A tyrosine lay on a strand of the target site, with basic side chains nearby and a hydrophobic loop to one side. The target was a heavy-metal-associated domain-containing protein from a Nitrososphaerota archaeon, and the binder was a helical miniprotein of 82 residues. All structures and effects on binding were computed, and none was confirmed by experiment.

Target sequence: MSGDARRLGLRIIGMSCASCAKIIRKELGKNGGIRDVKVNPILNAVYVDYQPEKISEEEIEEAVKKSGYEAVRLKGMKGRTVMPKGKGQSDSR

Starting binder sequence: PDDAPREEFRVLIEAMRDMKEMVKEDPDEVLIEFAELLLELGKEKFREILRQVKDEELREEFRREFEKVMKEFKELLKKLRS

Modelled complex:
Amino acid sequence: MSGDARRLGLRIIGMSCASCAKIIRKELGKNGGIRDVKVNPILNAVYVDYQPEKISEEEIEEAVKKSGYEAVRLKGMKGRTVMPKGKGQSDSR
Amino acid sequence: PDDAPREEFRVLIEAMRDMKEMVKEDPDEVLIEFAELLLELGKEKFREILRQVKDEELREEFRREFEKVMKEFKELLKKLRS
């Protein structure tokens, strides 16, 4: 898999139900550069895997605001690189 | 019908499995703290979902799946904090 994917975590203010996840996914899906969207309504959080050369963290936040929600970056989660599963295991032998 | 509790349950299980996957990929301290919070809030959410379900077979189905996911989740967190 090519490309550096990063993960942005957002706390969503005003997310109160499971149906909110569908709205957020739909709005984010209108943007190029989104690789995956994990919505956690239990934590009121959204985790977005994205390609930083195609979309910025600010653009992702604005897309969430278009869904009708306030978004605040989760501290410590900003822009973290997502490691592909299986790349970090046993490659020396 | 029980469509709403089924969807809420699916969302809960997906949220827990997604968090488990993320923590396994990147066992960052901040993410682990969110996973621990999810463990506690997930239990409360599960109780809320079960209160909405009257079908005994569906309640048992949910309980069995939730217990499996919780066990795996707790084992992962215990391993990371040890």
């Amino acid at each position: 898999m090519s490309g550096d994917a990063r993960r942005l975590g957002l706390r969503i203010i005003g997310m109160s139900c499971a149906s909110c996840a569908k709205i957020i996914r739909k709005e984010l899906g209108k943007n190029g550069g989104i690789r995956d969207v994990k919505v956690n309504p239990i934590l009121n959080a959204v985790y977005v895997d994205y390609q930083p050369e195609k979309i910025s963290e600010e653009e992702i936040e604005e897309a969430v605001k278009k869904s009708g929600y306030e978004a605040v970056r989760l501290k410590g989660m900003k822009g973290r690189t997502v490691m592909p599963k299986g790349k970090g295991q046993s490659d020396s032998r | 019908p029980d469509d709403a509790p089924r969807e809420e349950f699916r969302v809960l299980i997906e949220a827990m499995r997604d968090m488990k996957e993320m923590v396994k990929e990147d066992p960052d301290e901040v993410l682990i703290e969110f996973a621990e919070l999810l463990l506690e809030l997930g239990k409360e959410k599960f109780r809320e979902i079960l209160r909405q379900v009257k079908d005994e077979e569906l309640r048992e189905e949910f309980r069995r799946e939730f217990e499996k996911v919780m066990k795996e989740f707790k084992e992962l967190l215990k391993k990371l904090r040890s």

Two binder helices, joined by a loop, formed the starting interface. Mutations always refer to the binder, and target residues are identified as such.

## Mutant 1

Of the starting design and the Met22Leu/Leu31Tyr mutant, the better predicted binder was the starting design. Tyr31, in the second helix, gained a hydrogen bond to target Arg7 and packed against target Tyr47 and Met77. In the first helix, however, Leu22 lost methionine's contact with target Arg7, and Met19 no longer touched target Tyr47. These losses may have outweighed the new contacts.

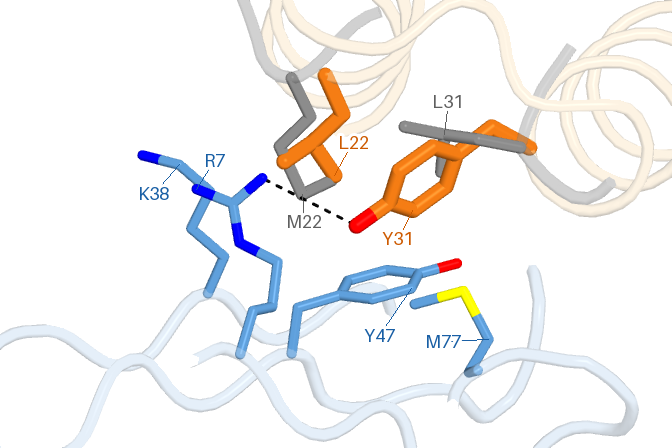
Met22Leu and Leu31Tyr near target Arg7, Lys38, Tyr47 and Met77, with old side chains gray, new ones orange and target residues blue. Here and below, any dashes link polar atoms that lie close in one sampled model; the discussion ignores those that don't recur across predictions.

## Mutant 2

According to the model, Leu12Ile, Glu21Gln and Glu25Ala together likely diminished binding. Ile12 still rested on target Ile42, and Glu21 had only grazed the target. The likeliest cause was Ala25, which removed a salt bridge between the first helix and target Arg7.

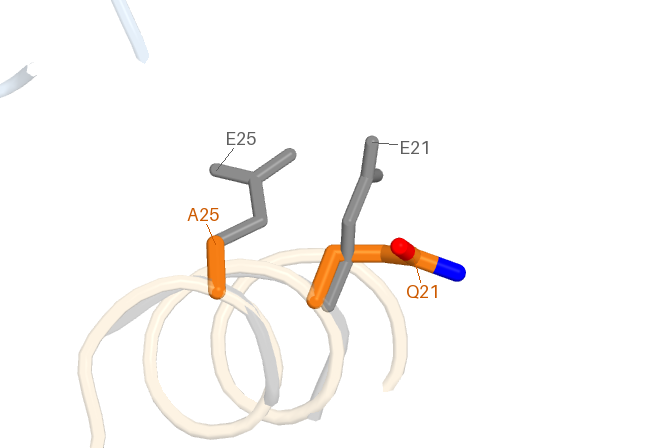
Glu25Ala and Glu21Gln, with the earlier binder superimposed on the new pose.

## Mutant 3

The predicted effect of Asp28Glu with Val53Ala was to strengthen binding. Glu28, in the connecting loop, retained aspartate's packing and salt bridge with target Arg80, while position 53 had no stable target contact in either form. The longer acid may have reached the arginine more comfortably, although the contacts did not explain the gain. Both mutations were carried forward.

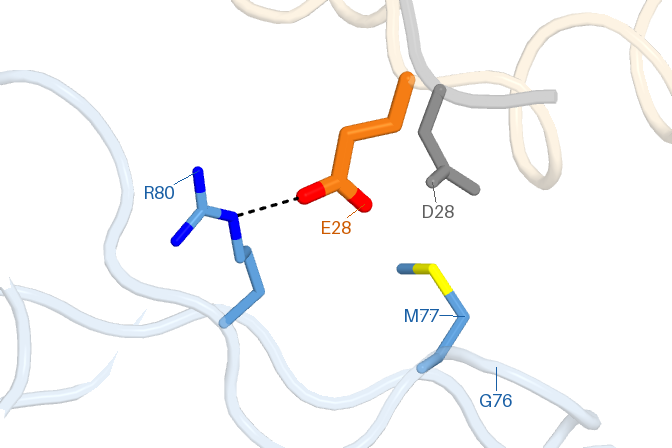
Asp28Glu near target Gly76, Met77 and Arg80.

## Mutant 4

Binding was computed for Phe34Ile with Gly42Val, which neither helped nor hurt appreciably. Position 34, in the second helix, exchanged contact with target Leu74 for contact with target Leu43. Val42, like glycine, only brushed target Ile42, against which binder Leu41 now packed. The hydrophobic contacts seemed merely redistributed, and the pair was not kept.

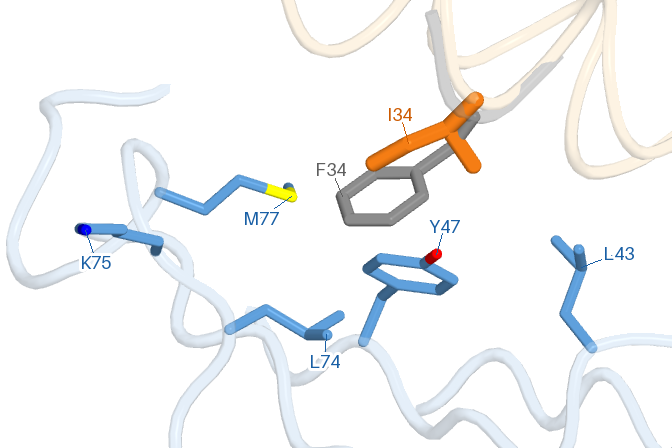
Phe34Ile near target Leu43, Tyr47 and Leu74.

## Mutant 5

When Leu37Ile, Leu38Trp and Leu41Tyr were modeled, the complex was severely destabilized, and the binder could not be placed reliably. The original leucines had faced the target loop carrying Ile42 and Leu43, with Leu37 and Leu38 making the firm contacts. Two large aromatic side chains may have crowded this surface.

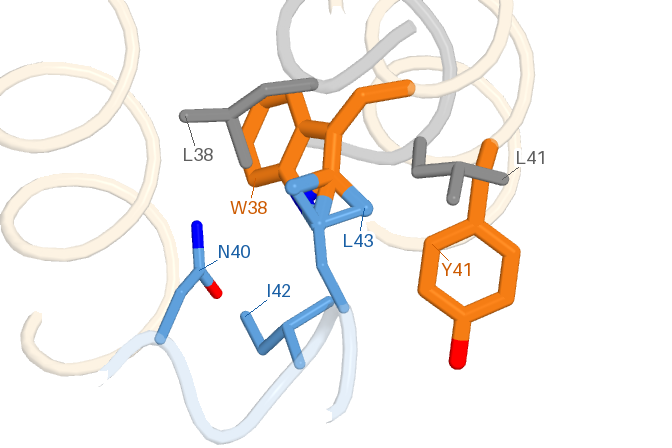
Leu38Trp and Leu41Tyr near target Asn40, Ile42 and Leu43.

## Mutant 6

Introduced into the best design so far, Leu31Met and Leu41Ile produced a predicted loss in binding. Leu31 had packed against target Tyr47, whereas Met31 only grazed target Arg7. New packing by Ile41 on target Ile42, and by Phe34 on target Tyr47 and Met77, apparently did not compensate.

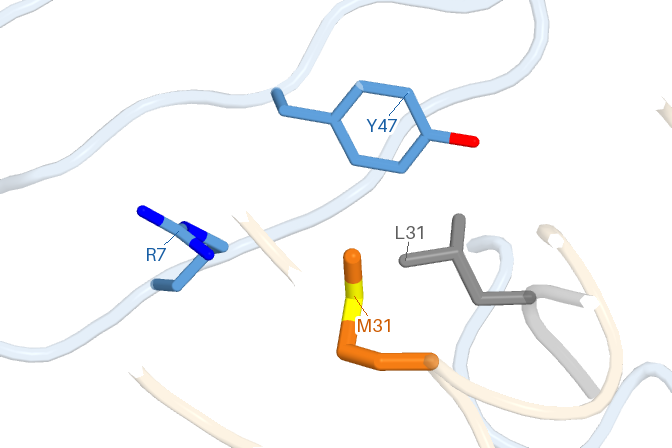
Leu31Met near target Arg7 and Tyr47.

## Mutant 7

Compared with the Ala15Gln/Leu41Phe mutant, the best design so far was by far the better predicted binder. Ala15, in the first helix, had sat against target Asn40, and Leu41 had lightly touched target Ile42 and Leu43. Both replacements added bulk beside this loop, which may explain why no reliable complex emerged.

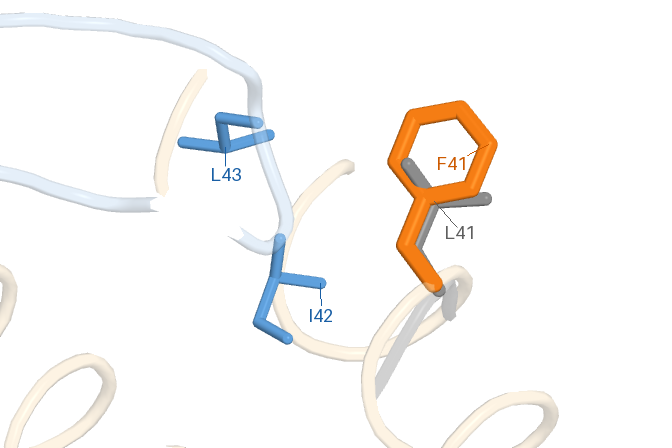
Leu41Phe near target Ile42 and Leu43, with the mutant superimposed on the earlier pose.

## Mutant 8

The model indicated that Met19Leu, Leu38Tyr and Gly42Val likely diminished binding greatly, leaving the binder's position uncertain. Val42 had been tolerated in mutant 4. Suspicion therefore fell on the replacement of Met19, which had contacted target Tyr47, or of Leu38, which had contacted target Ile42 and Leu43.

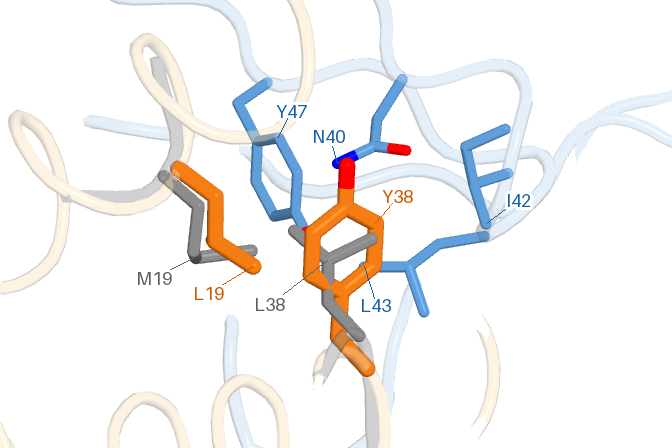
Leu38Tyr and Met19Leu near target Ile42, Leu43 and Tyr47, with the mutant superimposed on the earlier pose.

## Mutant 9

Glu7Lys with Glu21Asp was predicted to weaken binding. The two first-helix glutamates had made only glancing contacts, with target Ala18 and Lys38 respectively, and neither replacement kept a stable one. These small changes explained little, although added positive charge may have been unfavorable against a basic site.

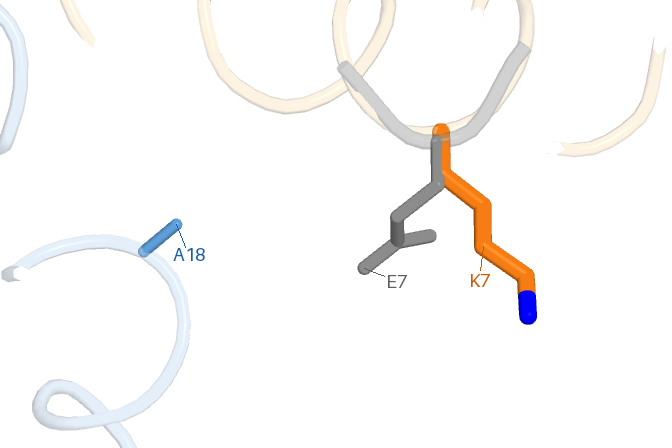
Glu7Lys near target Ala18.

## Mutant 10

Modeled binding was evaluated for Val30Phe, Leu38Tyr and Lys45Trp, which together hurt it severely. Val30 had packed against target Gly76 and Met77, Leu38 against target Ile42 and Leu43, and Lys45 against target Ile42. No dependable pose remained, possibly because rings were too bulky at these second-helix contacts.

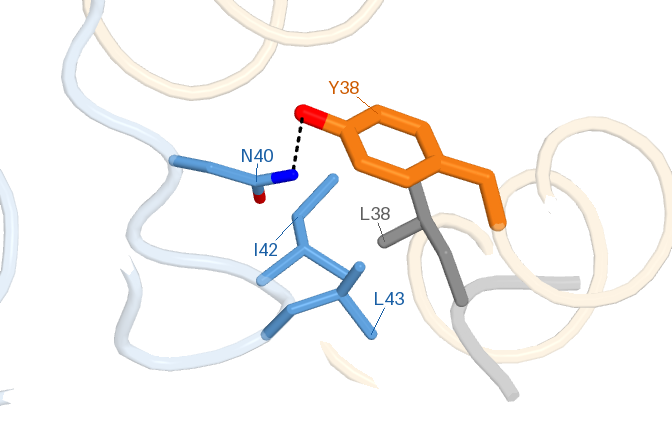
Leu38Tyr near target Asn40, Ile42 and Leu43.

## Mutant 11

When Ala15Ile and Leu41Ile were modeled, the complex was strongly destabilized and lacked a trustworthy pose. Ile41 had been compatible with docking in mutant 6. This pointed to position 15, where a branched side chain probably did not fit the space alanine had occupied against target Asn40.

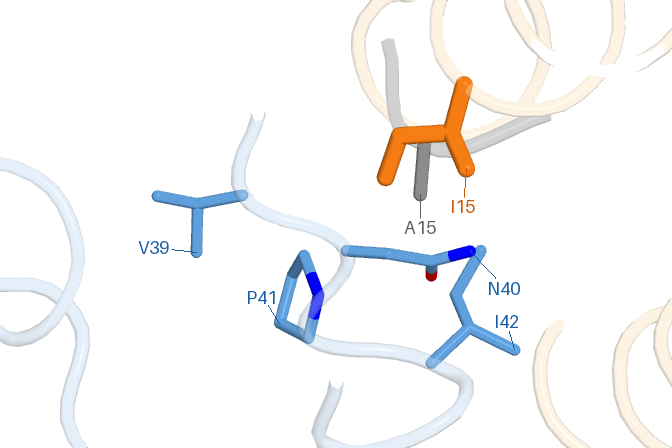
Ala15Ile near target Asn40, Pro41 and Ile42.

## Mutant 12

Added to the best design so far, Glu28Thr and Leu41Arg produced essentially no net change in predicted binding. Thr28 lost the salt bridge to target Arg80, and Arg41 only skimmed target Ile42. Either the bridge contributed little or the two effects offset each other. Neither mutation was retained.

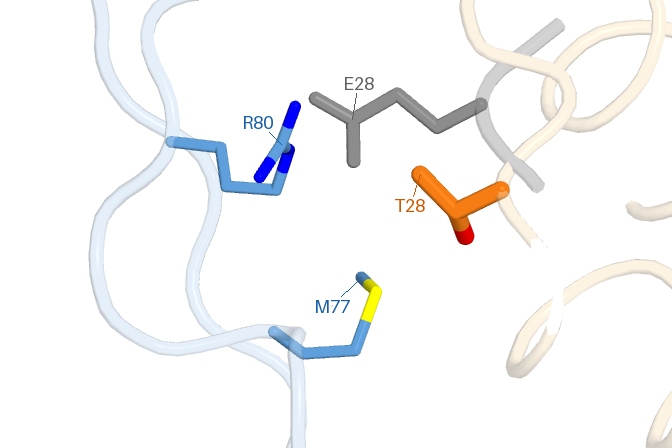
Glu28Thr near target Met77 and Arg80.

## Mutant 13

Between the best design so far and the Ala15Ser/Glu21Arg/Glu28Arg mutant, the former was predicted to bind far better. The mutant had no reliable pose. Ser15 changed a small side chain beside target Asn40, while the arginines replaced acids near target Lys38 and Arg80, making charge repulsion a plausible cause.

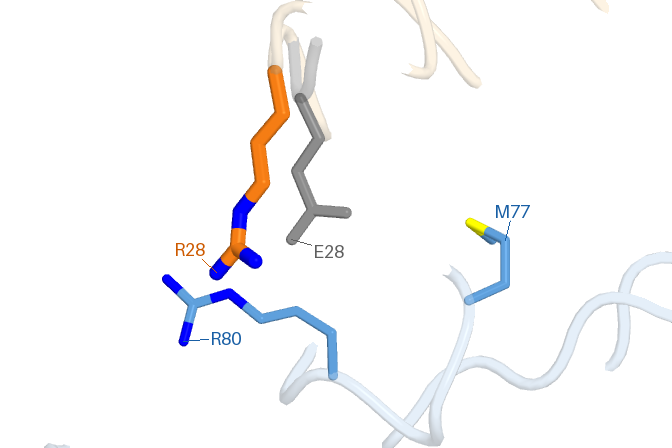
Glu28Arg near target Met77 and Arg80, with the mutant superimposed on the earlier pose.

## Mutant 14

By the model's account, Ala15Ser with Phe34Glu likely enhanced binding. Glu34 kept the contact with target Leu74 and added a salt bridge to target Arg11 and a hydrogen bond to target Tyr47. Ser15 lightly touched target Asn40, Pro41 and Ile42. Elsewhere, Glu28 gained packing against target Met77 and Lys78 and a hydrogen bond to the latter's backbone.

Both mutations were carried forward, although their contributions could not be separated. The tolerance of Ser15 further implicated the arginines in mutant 13.

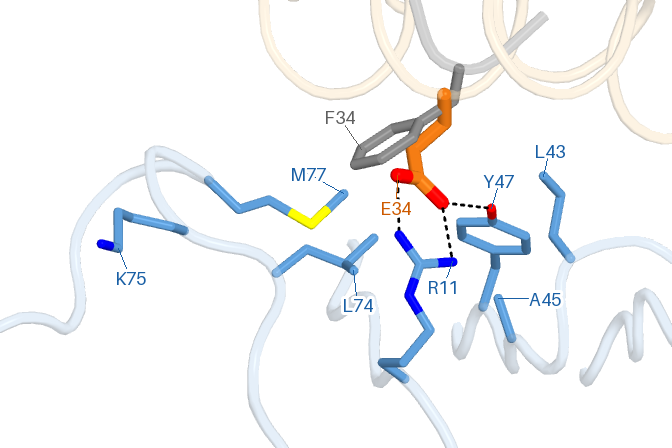
Phe34Glu near target Arg11, Tyr47 and Leu74.

## Mutant 15

The computed effect of Arg10Glu, Val23Leu and Glu34Ser was to strengthen binding. Ser34 gave up the salt bridge and hydrogen bond and only brushed target Leu43 and Tyr47, so those polar bonds appeared dispensable. First-helix positions 10 and 23 had no stable target contact before or after. The contacts left the gain unexplained, although better overall charge or internal packing was possible. All three mutations were kept.

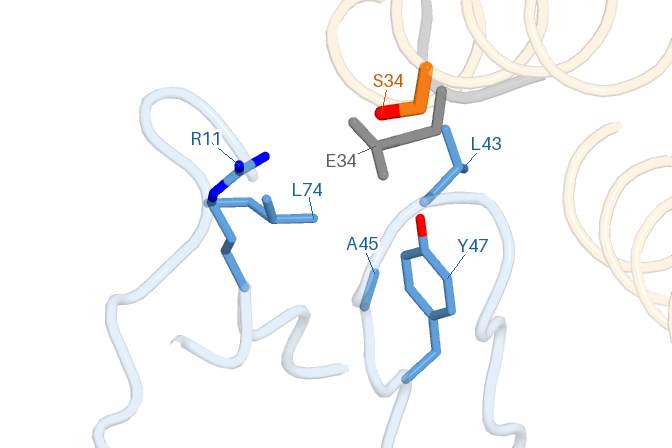
Glu34Ser near target Arg11, Leu43 and Tyr47.

## Mutant 16

Binding was modeled for Leu23Met with Leu38Asn, which hurt it. Asn38 formed a hydrogen bond to target Asn40 and still touched target Leu43, but lost leucine's packing against target Ile42. Met23 stayed off the interface, and Glu28 lost contact with target Met77. A polar bond seemed a poor substitute for hydrophobic coverage at position 38.

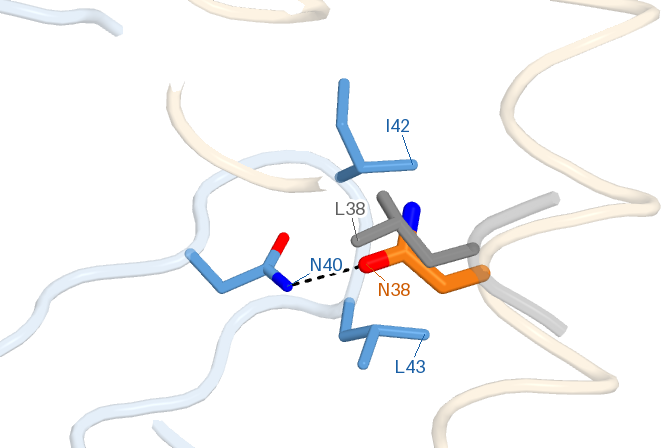
Leu38Asn near target Asn40, Ile42 and Leu43.

## Mutant 17

When Leu38Phe and Gly42Ala were modeled, the complex was destabilized. Phe38 retained contact with target Ile42 and Leu43 and also reached target Asn40, while Ala42 remained marginal. Glu28 again lost contact with target Met77. The ring may have shifted the binder unfavorably despite its broader contact.

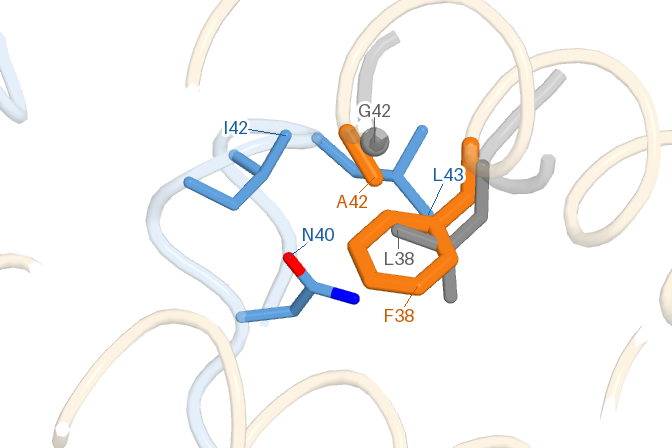
Leu38Phe and Gly42Ala near target Asn40, Ile42 and Leu43.

## Overall design and target preferences

Mutant 15 was the best design overall and was predicted, with a confidently modeled interface, to bind far better than the starting design. It carried Arg10Glu, Ala15Ser, Val23Leu, Asp28Glu, Phe34Ser and Val53Ala.

Final binder sequence: PDDAPREEFEVLIESMRDMKEMLKEDPEEVLIESAELLLELGKEKFREILRQAKDEELREEFRREFEKVMKEFKELLKKLRS

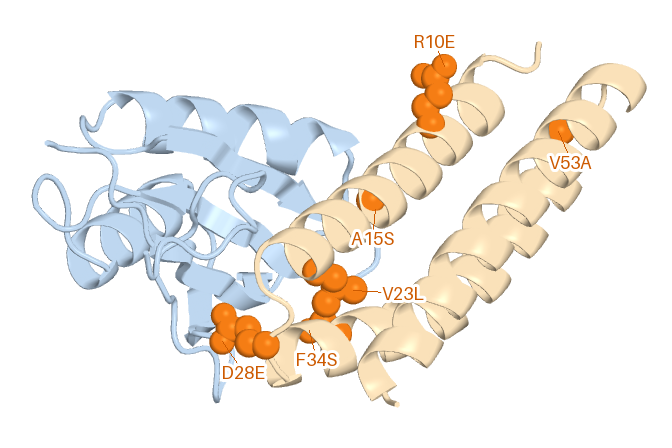
The final complex, with the target pale blue, the binder pale orange and side chains that differ from the start as orange spheres.

The predictions favored an aliphatic core bordered by acids. Binder Val11, Leu12, Leu37, Leu38 and the stem of Lys45 covered the target loop from Pro41 to Leu43. Binder Met19, Met22 and Leu31 packed against target Tyr47, and Val30 against target Gly76 and Met77. At the border, binder Asp18 lay against target Lys38, Glu25 paired with target Arg7, Asp26 paired with target Arg80, and Glu28 hydrogen-bonded to the backbone of target Lys78.

Leucine appeared best suited to position 38, and alanine or serine to position 15, whereas position 34 accepted small and polar side chains. Although no mutation was tested alone, the predictions argued against bulk at position 15, aromatic or polar replacements for Leu38, rings at position 41, removal of Glu25, and exchanging the binder's acids for basic residues.